Mutating a minibinder against a bacterial plasmid stabilization protein

The binder covered a surface of the plasmid stabilization protein made of strands, a loop and neighbouring helices, where many lysines and arginines lay among a few leucines and a tyrosine. All structures were modelled, so every effect on binding is a prediction and not a measurement.

Target sequence: MRLVITEKAEKDLAGLDRRTSQRIRDAFDVMITNVNMVDLKKLKGTRDRWRLRVGDYRVLLQIVGDEATVYALRVKHRKEAYK

Starting binder, 94 residues: GLEDLVDELNALAEEMIEKDADKEAILEASKDIFAKYGVDVEIFKNKEEYGLKNLPGAYVLKDKDGNYYLFAEDITWYAAKNKAEFDEVIADLQ

This is the structural model for those sequences.
């Protein structure tokens, strides 16, 4: 499984404090190593969008192909999701 | 079906994003996809009714068969067959 963090997701992460941003990046490493160790849910209404939960933050993901590439699209706080 | 419609909407959005199109341009171009599927949609203006306070910039559309569509800030289309499923889509994004 390969992770690509999009420019928009990188900007989202840059807007968080350093500890929070690092916690989310660590969760990405855990997800890539063992997908069963993270809080991941397939989103209804699309074929390939997923949500990763890290504390009070949500990461919108797109999983392409046979789970070979995962794109991190956005990172949002639970109450500000998808701003 | 609805899944095929949503897949085409998202394929167009992804193609247009690669060409630096803005959200409004993508929404306008998406009308051709809806027309291809014979779907006539109306954009809902009351975002608060659908809990969109936390989804600024999102568009909610509805067709006459009761299907709901969300065009979210992540430039992704989501669809649901009814209000209950649509509420789940909104909740999953929060």
């Amino acid at each position: 499984m390969r992770l690509v963090i999009t420019e928009k997701a990188e900007k989202d992460l840059a807007g968080l404090d350093r500890r929070t941003s690092q916690r989310i990046r660590d969760a990405f490493d855990v997800m890539i190593t063992n997908v069963n160790m993270v809080d991941l849910k397939k989103l209804k209404g699309t074929r390939d969008r997923w949500r990763l939960r890290v504390g009070d933050y949500r990461v919108l993901l797109q999983i392409v192909g046979d789970e070979a590439t995962v794109y991190a699209l956005r990172v949002k706080h639970r109450k500000e999701a998808y701003k | 079906g609805l899944e095929d419609l949503v897949d085409e909407l998202n394929a167009l959005a992804e193609e247009m994003i690669e060409k630096d199109a803005d959200k409004e341009a993508i929404l306008e171009a998406s009308k051709d996809i809806f027309a291809k599927y014979g779907v006539d949609v109306e954009i809902f203006k009351n975002k608060e009714e659908y809990g969109l306070k936390n989804l600024p910039g999102a568009y909610v559309l509805k067709d006459k068969d009761g299907n709901y569509y969300l065009f979210a800030e992540d430039i992704t289309w989501y669809a649901a067959k009814n209000k209950a499923e649509f509420d789940e889509v909104i909740a999953d994004l929060q």

Each design carried mutations in the binder and was compared with its parent, the best design up to that point.

1. Asparagine 54 to aspartate was paired with glutamate 88 to tyrosine. Asn54, in a loop, had grazed the target's Ala81, Tyr82 and Lys83, while Glu88, in helix 3, had formed a salt bridge with its Lys44. Predicted binding paralleled the parent's. Asp54 brushed only Tyr82, Tyr88 lay against Lys44, and binder Asp92 gained contacts with target Lys44 and Arg51. The lost bridge seemed dispensable or compensated.

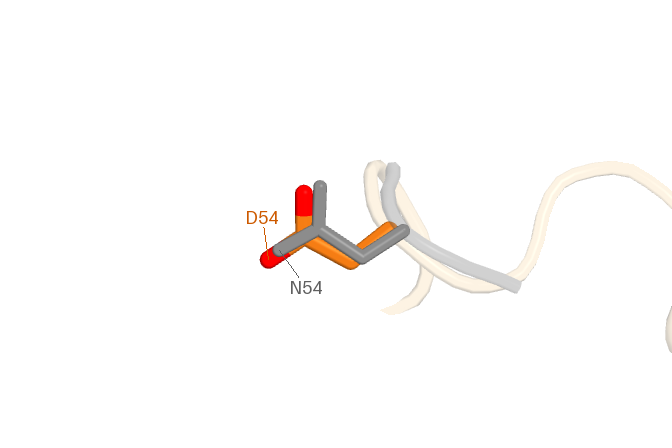
Asparagine 54 to aspartate, with the old binder overlaid on the new pose, the old side chain gray and the new orange; target residues, blue in close-ups, were too distant to draw. Each close-up shows one of several predicted models, with close polar atoms joined by dashes; the text goes by what most predictions agree on, which may be fewer bonds.

2. Isoleucine 17 to valine shortened a helix 1 side chain that had no steady target contact. It brought no shift in predicted binding. Val17 rested against target Lys8, a contact apparently too modest to matter.

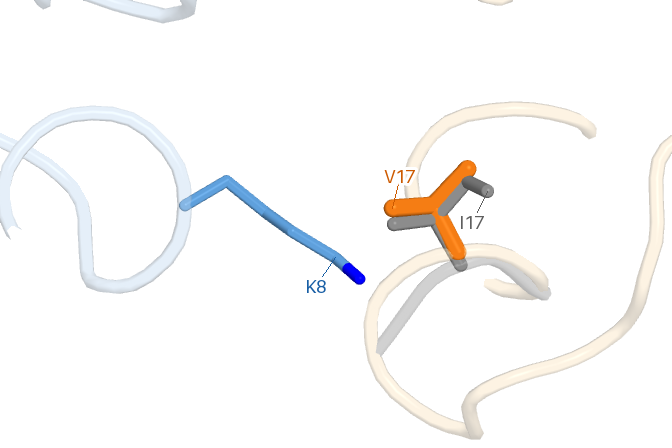
Isoleucine 17 to valine beside target Lys8, with the old binder overlaid.

3. Glutamate 88 to glutamine neutralized the residue that bridged to target Lys44. This was predicted to preserve affinity. Gln88 still packed against the lysine, as tyrosine had, suggesting that this position did not need a charge.

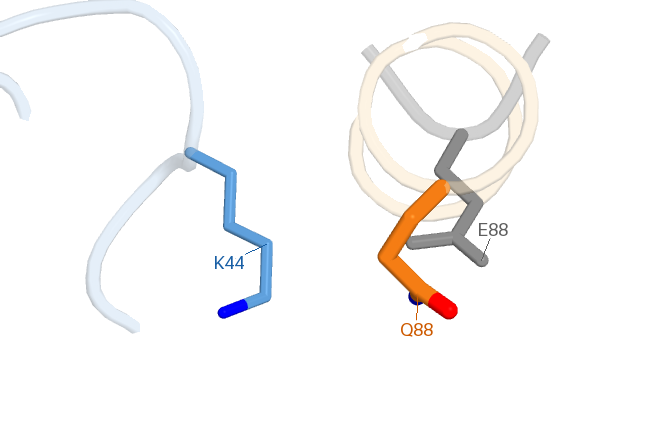
Glutamate 88 to glutamine beside target Lys44.

4. Glutamate 3 to lysine came with glutamate 73 to glutamine. Glu3, in helix 1, had been salt-bridged to target Arg47; Glu73, in strand 3, had no steady partner. The modelled hold on the target was looser than the parent's, and no reliable pose emerged. Losing two acids and adding a base may have suited this positive surface poorly, but neither mutation could be blamed individually.

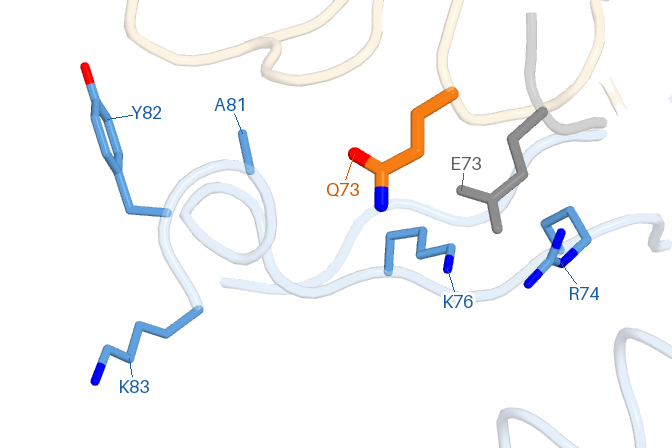
Glutamate 73 to glutamine near target Arg74, Lys76 and Tyr82.

5. Aspartate 74 to glutamate lengthened a loop residue that had packed against target Leu60. Predicted affinity increased, and this design became the parent. Glu74 only grazed target Arg74, so its contacts did not explain the gain. The extra methylene may have let the acid reach toward nearby positive charges.

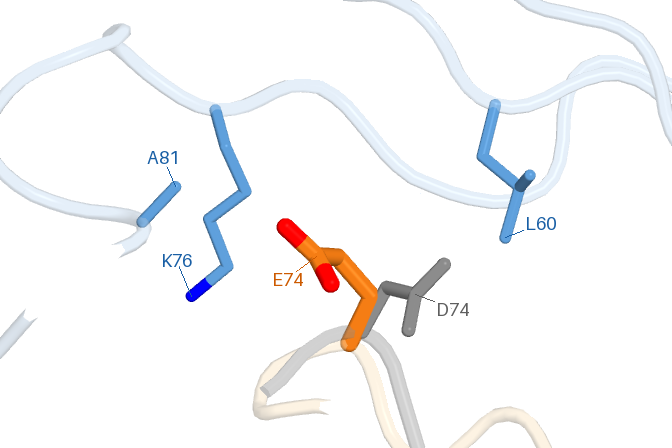
Aspartate 74 to glutamate near target Leu60, Lys76 and Ala81, with the old binder overlaid.

6. Isoleucine 17 to valine was combined with isoleucine 75 to glutamate. In the new parent, Ile17 had packed against target Lys8, and Ile75, in strand 4, had skimmed target Arg74. The result was predicted to be about as tight a binder as the parent. Val17 only brushed Lys8, and Glu75 found no steady partner. Gains elsewhere, including binder Glu74 against target Leu60, may have offset lost packing on target Leu43 and Tyr82.

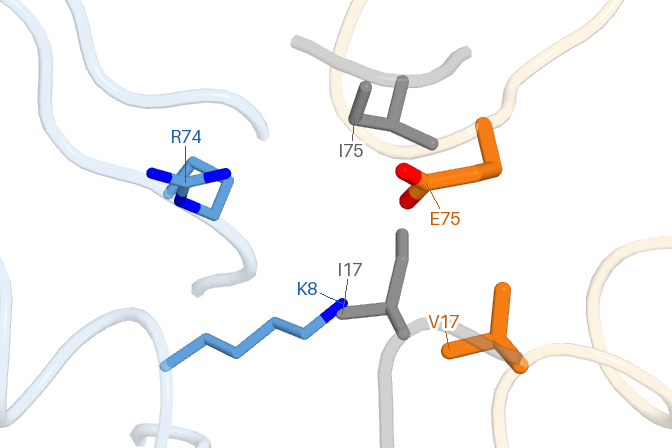
Isoleucine 17 to valine and isoleucine 75 to glutamate, with target Lys8 and Arg74.

7. Aspartate 7 to glycine removed a helix 1 side chain that had packed and formed a salt bridge with target Arg47. Computed binding matched the parent's. Gly7 hardly reached the arginine, and binder Glu3 lost its bridge to it too, while binder Glu73 gained packing on target Tyr82. Neither bridge appeared essential.

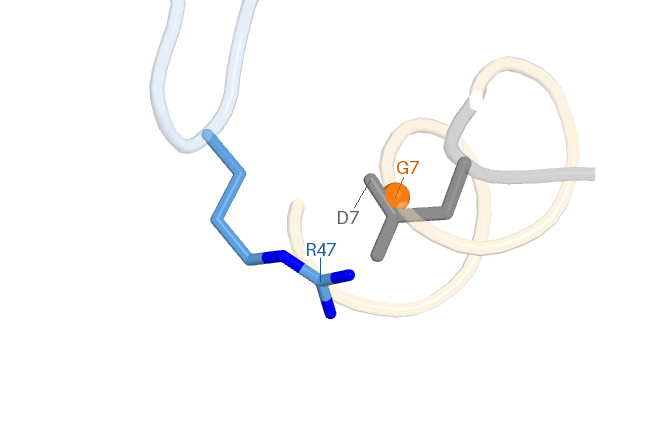
Aspartate 7 to glycine beside target Arg47.

8. Isoleucine 75 to glutamate was tried alone, replacing the light touch on target Arg74. Predicted binding did not shift. Glu75 now formed a salt bridge with that arginine, but binder Leu93 lost contact with target Leu43, and the two effects may have cancelled.

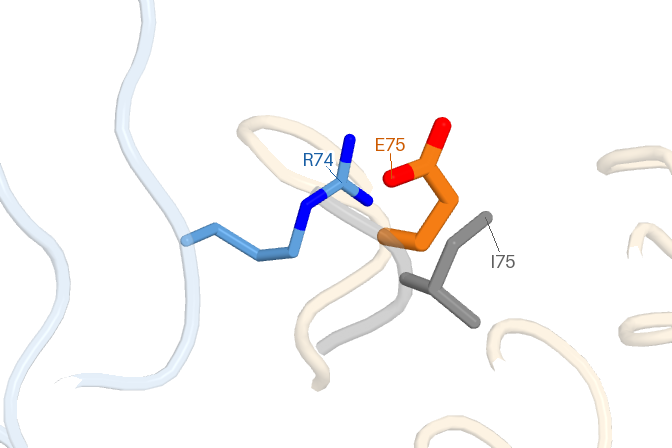
Isoleucine 75 to glutamate beside target Arg74.

9. Aspartate 7 to asparagine and glutamate 14 to glycine removed two helix 1 acids, which had bridged to target Arg47 and Arg49, respectively. The pair was predicted to preserve affinity. Asn7 still lay against Arg47, and Gly14 made no steady contact. These bridges perhaps contributed little, as is common for ion pairs exposed to water.

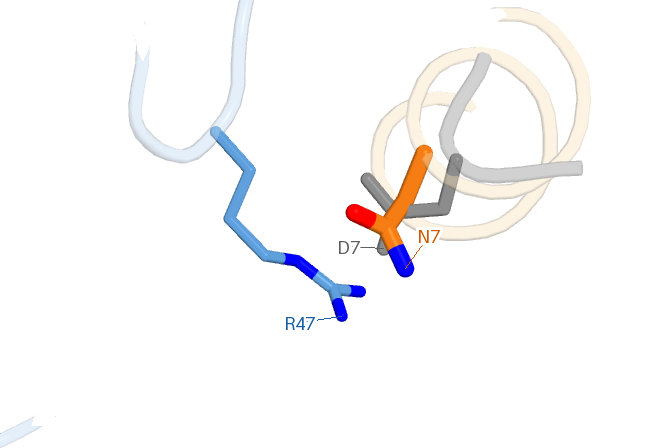
Aspartate 7 to asparagine beside target Arg47.

10. Glutamate 3 to glutamine accompanied glutamate 73 to arginine. Glu3 had packed and paired with target Arg47, whereas Glu73 had no lasting contact. The predicted hold was looser than the parent's, with no dependable pose. As in design 4, both acids were gone and a base was added. Since the Glu3 bridge had been expendable in design 7, unfavorable charge seemed a likelier cause than that bridge's loss.

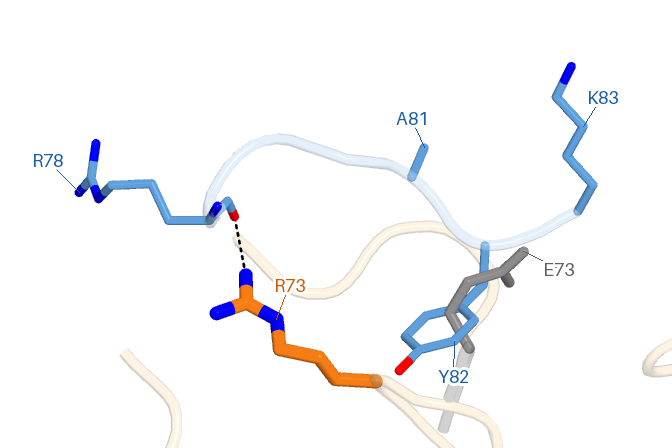
Glutamate 73 to arginine near target Arg78, Tyr82 and Lys83.

11. Leucine 55 to histidine was made with glutamate 73 to aspartate. Leu55, in a loop, had grazed target Ala81 and Tyr82; Glu73 had no steady partner. Computed affinity was maintained. Both new residues packed against Tyr82, and Asp73 made a backbone hydrogen bond with target Arg74, while binder Asn54 and Leu93 lost packing. Keeping the negative charge may have helped make this exchange tolerable.

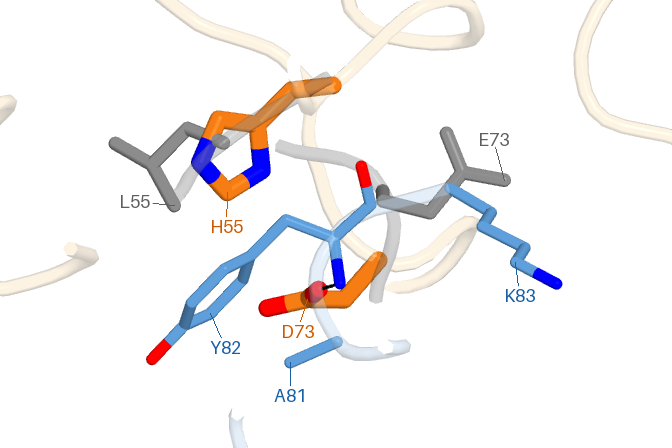
Leucine 55 to histidine and glutamate 73 to aspartate, near target Ala81, Tyr82 and Lys83.

12. Proline 56 to isoleucine was joined by valine 89 to tyrosine. The loop proline had rested on target Ala81, Tyr82 and Lys83, and Val89, in helix 3, on target Lys44. The result was predicted to be a far looser binder than the parent and could not be placed confidently. A less rigid loop, crowding by the tyrosine, or both could have been responsible.

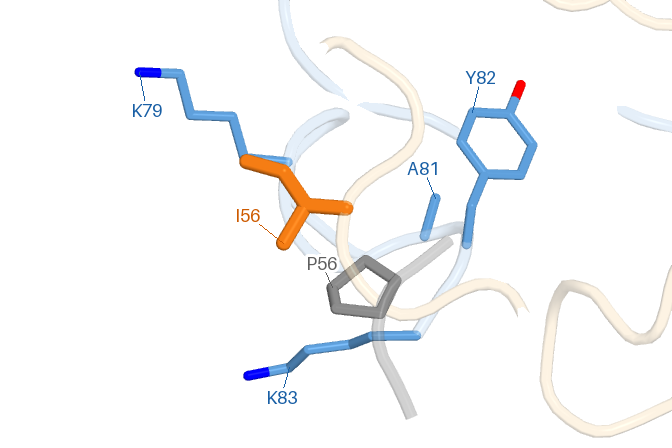
Proline 56 to isoleucine near target Ala81, Tyr82 and Lys83.

13. Aspartate 7 to glycine returned alongside glutamate 14 to glutamine, replacing the acids bridged to target Arg47 and Arg49. Predicted binding far outperformed the parent's, and both mutations were carried forward. Gly7 barely reached Arg47, while Gln14 packed against target Leu73. Gly7 alone had been neutral on this parent, which pointed to Gln14 or its combination with Gly7. An uncharged side chain may sit more comfortably against leucine than an acid does, while glycine at 14, in design 9, had offered nothing to pack.

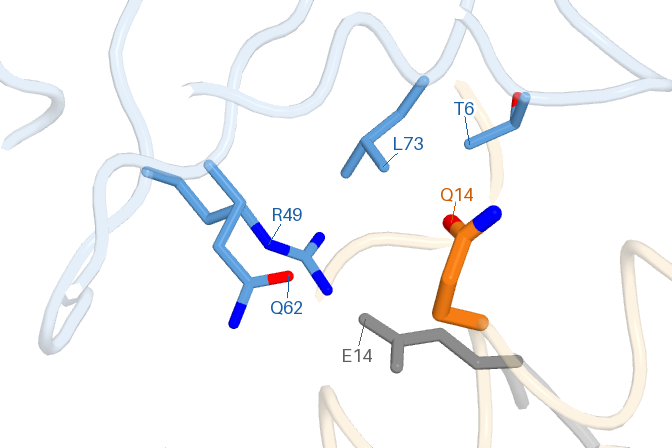
Glutamate 14 to glutamine among target Thr6, Arg49, Gln62 and Leu73.

14. Aspartate 20 to tryptophan replaced a loop residue that had formed a salt bridge with target Lys8. It brought a steep decline in predicted binding and left the pose uncertain. The large ring could not replace the charge pairing and may also have crowded the site or distorted the loop.

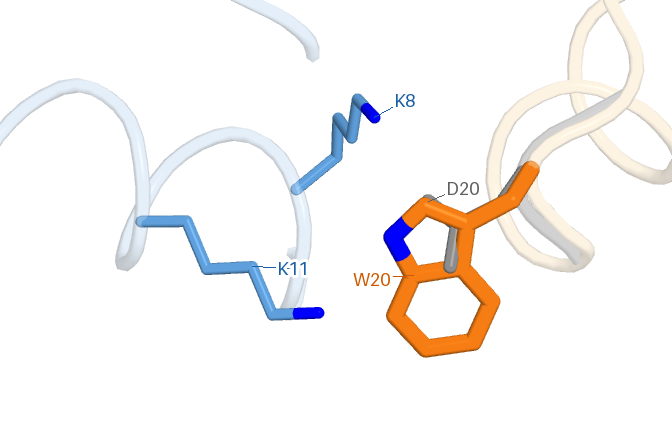
Aspartate 20 to tryptophan, overlaid on the earlier pose beside target Lys8 and Lys11.

15. Glutamate 3 to tyrosine was paired with valine 89 to histidine. The old residues had packed against target Arg47 and Lys44, respectively. The pair was predicted to reduce affinity sharply, and no trustworthy pose was found. Both positions had figured in earlier declines, always with a second mutation, so crowding at 89 and lost charge at 3 both remained plausible.

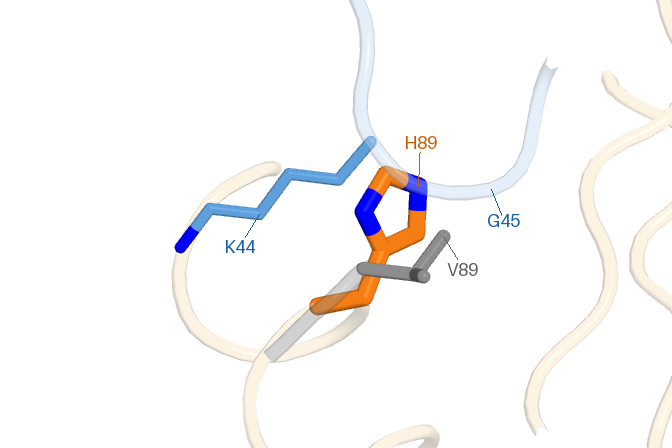
Valine 89 to histidine, overlaid on the earlier pose beside target Lys44 and Gly45.

16. Asparagine 54 to phenylalanine changed a loop residue that had only brushed target Tyr82. The modelled hold was much looser than the parent's. Phe54 brushed the same tyrosine, so the contacts offered no explanation. Aspartate had been tolerated in design 1, hinting that the loop preferred a small polar residue.

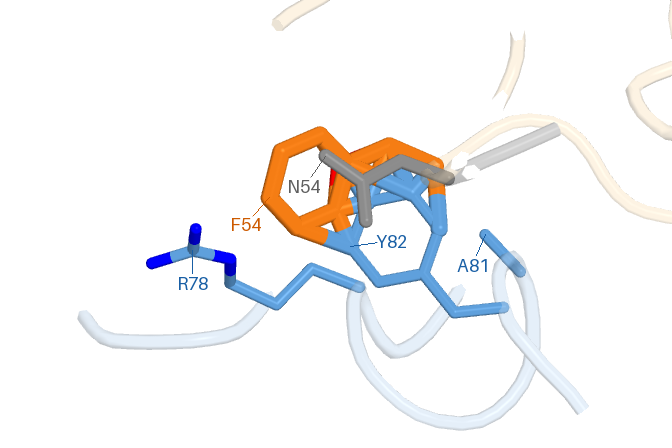
Asparagine 54 to phenylalanine near target Arg78, Ala81 and Tyr82, with the old binder overlaid.

17. Aspartate 4 to phenylalanine altered a helix 1 residue in light contact with target Arg47. Predicted affinity decreased greatly, and no reliable pose remained. With Asp7 already gone, another acid near the arginine may have been too much to lose, though the ring's bulk could also have mattered.

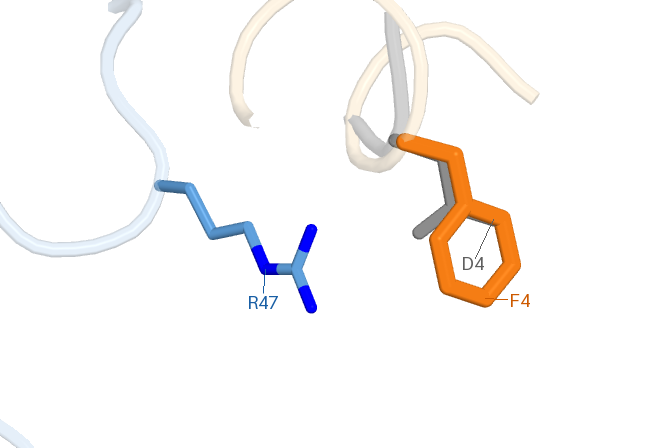
Aspartate 4 to phenylalanine, overlaid on the earlier pose beside target Arg47.

18. Isoleucine 17 to valine and isoleucine 75 to glutamate were retried on the current parent, where Ile17 had packed against target Lys8 and Ile75 had no steady contact. The result was predicted to be a tighter binder, and both were kept. Val17 retained its packing, and Glu75 formed a salt bridge with target Arg74. Neither had been tried alone on this parent. The same pair had been neutral in design 6, so the benefit apparently depended on Gly7, Gln14 or both.

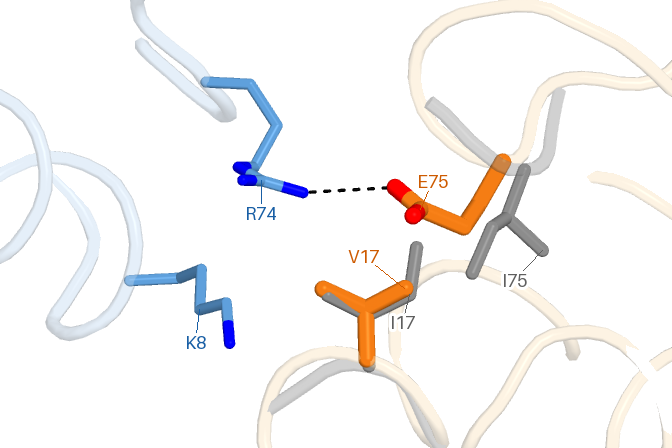
Isoleucine 17 to valine and isoleucine 75 to glutamate, with target Lys8 and Arg74.

Design 18 was the best overall, with a confidently modelled interface and far better predicted binding than the start. It carried Gly7, Gln14, Val17, Glu74 and Glu75.

Final binder: GLEDLVGELNALAQEMVEKDADKEAILEASKDIFAKYGVDVEIFKNKEEYGLKNLPGAYVLKDKDGNYYLFAEEETWYAAKNKAEFDEVIADLQ

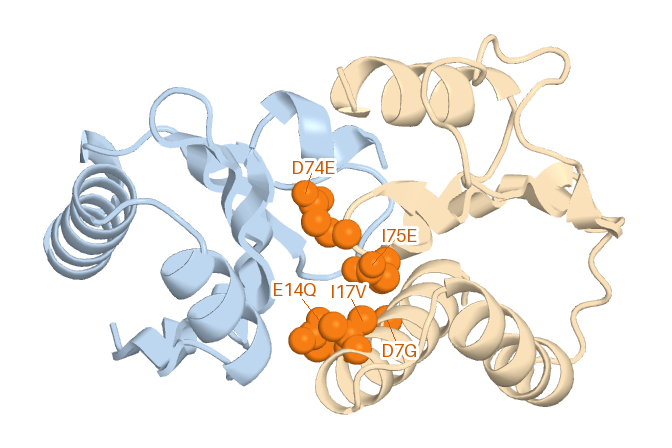
The final complex, with the target pale blue, the binder pale orange and the mutated side chains as orange spheres.

The predictions favored a binder that met this basic surface with well-placed acids: Asp4 at target Arg47, Asp20 at Lys8, Glu75 at Arg74 and Asp92 at Lys41, plus the longer Glu74 against Leu60, Arg74 and Lys76. Position 14 appeared best served by a neutral glutamine against target Leu73, while the acids at 7 and 88 were dispensable. Contacts never mutated also carried the interface: binder Tyr78 packed on target Leu43 and Thr46, Ala79 bonded backbone to backbone with target Gly45, and Asn10 and Glu18 hydrogen-bonded to target Arg49 and Thr6, respectively.

The predictions disfavored large aromatic residues at binder positions 4, 20 and 54. With less certainty, because those mutations came in pairs, they favored keeping acids at 3 and 73, proline at 56 and a compact valine at 89, and avoiding new positive charges opposite the target's lysines and arginines.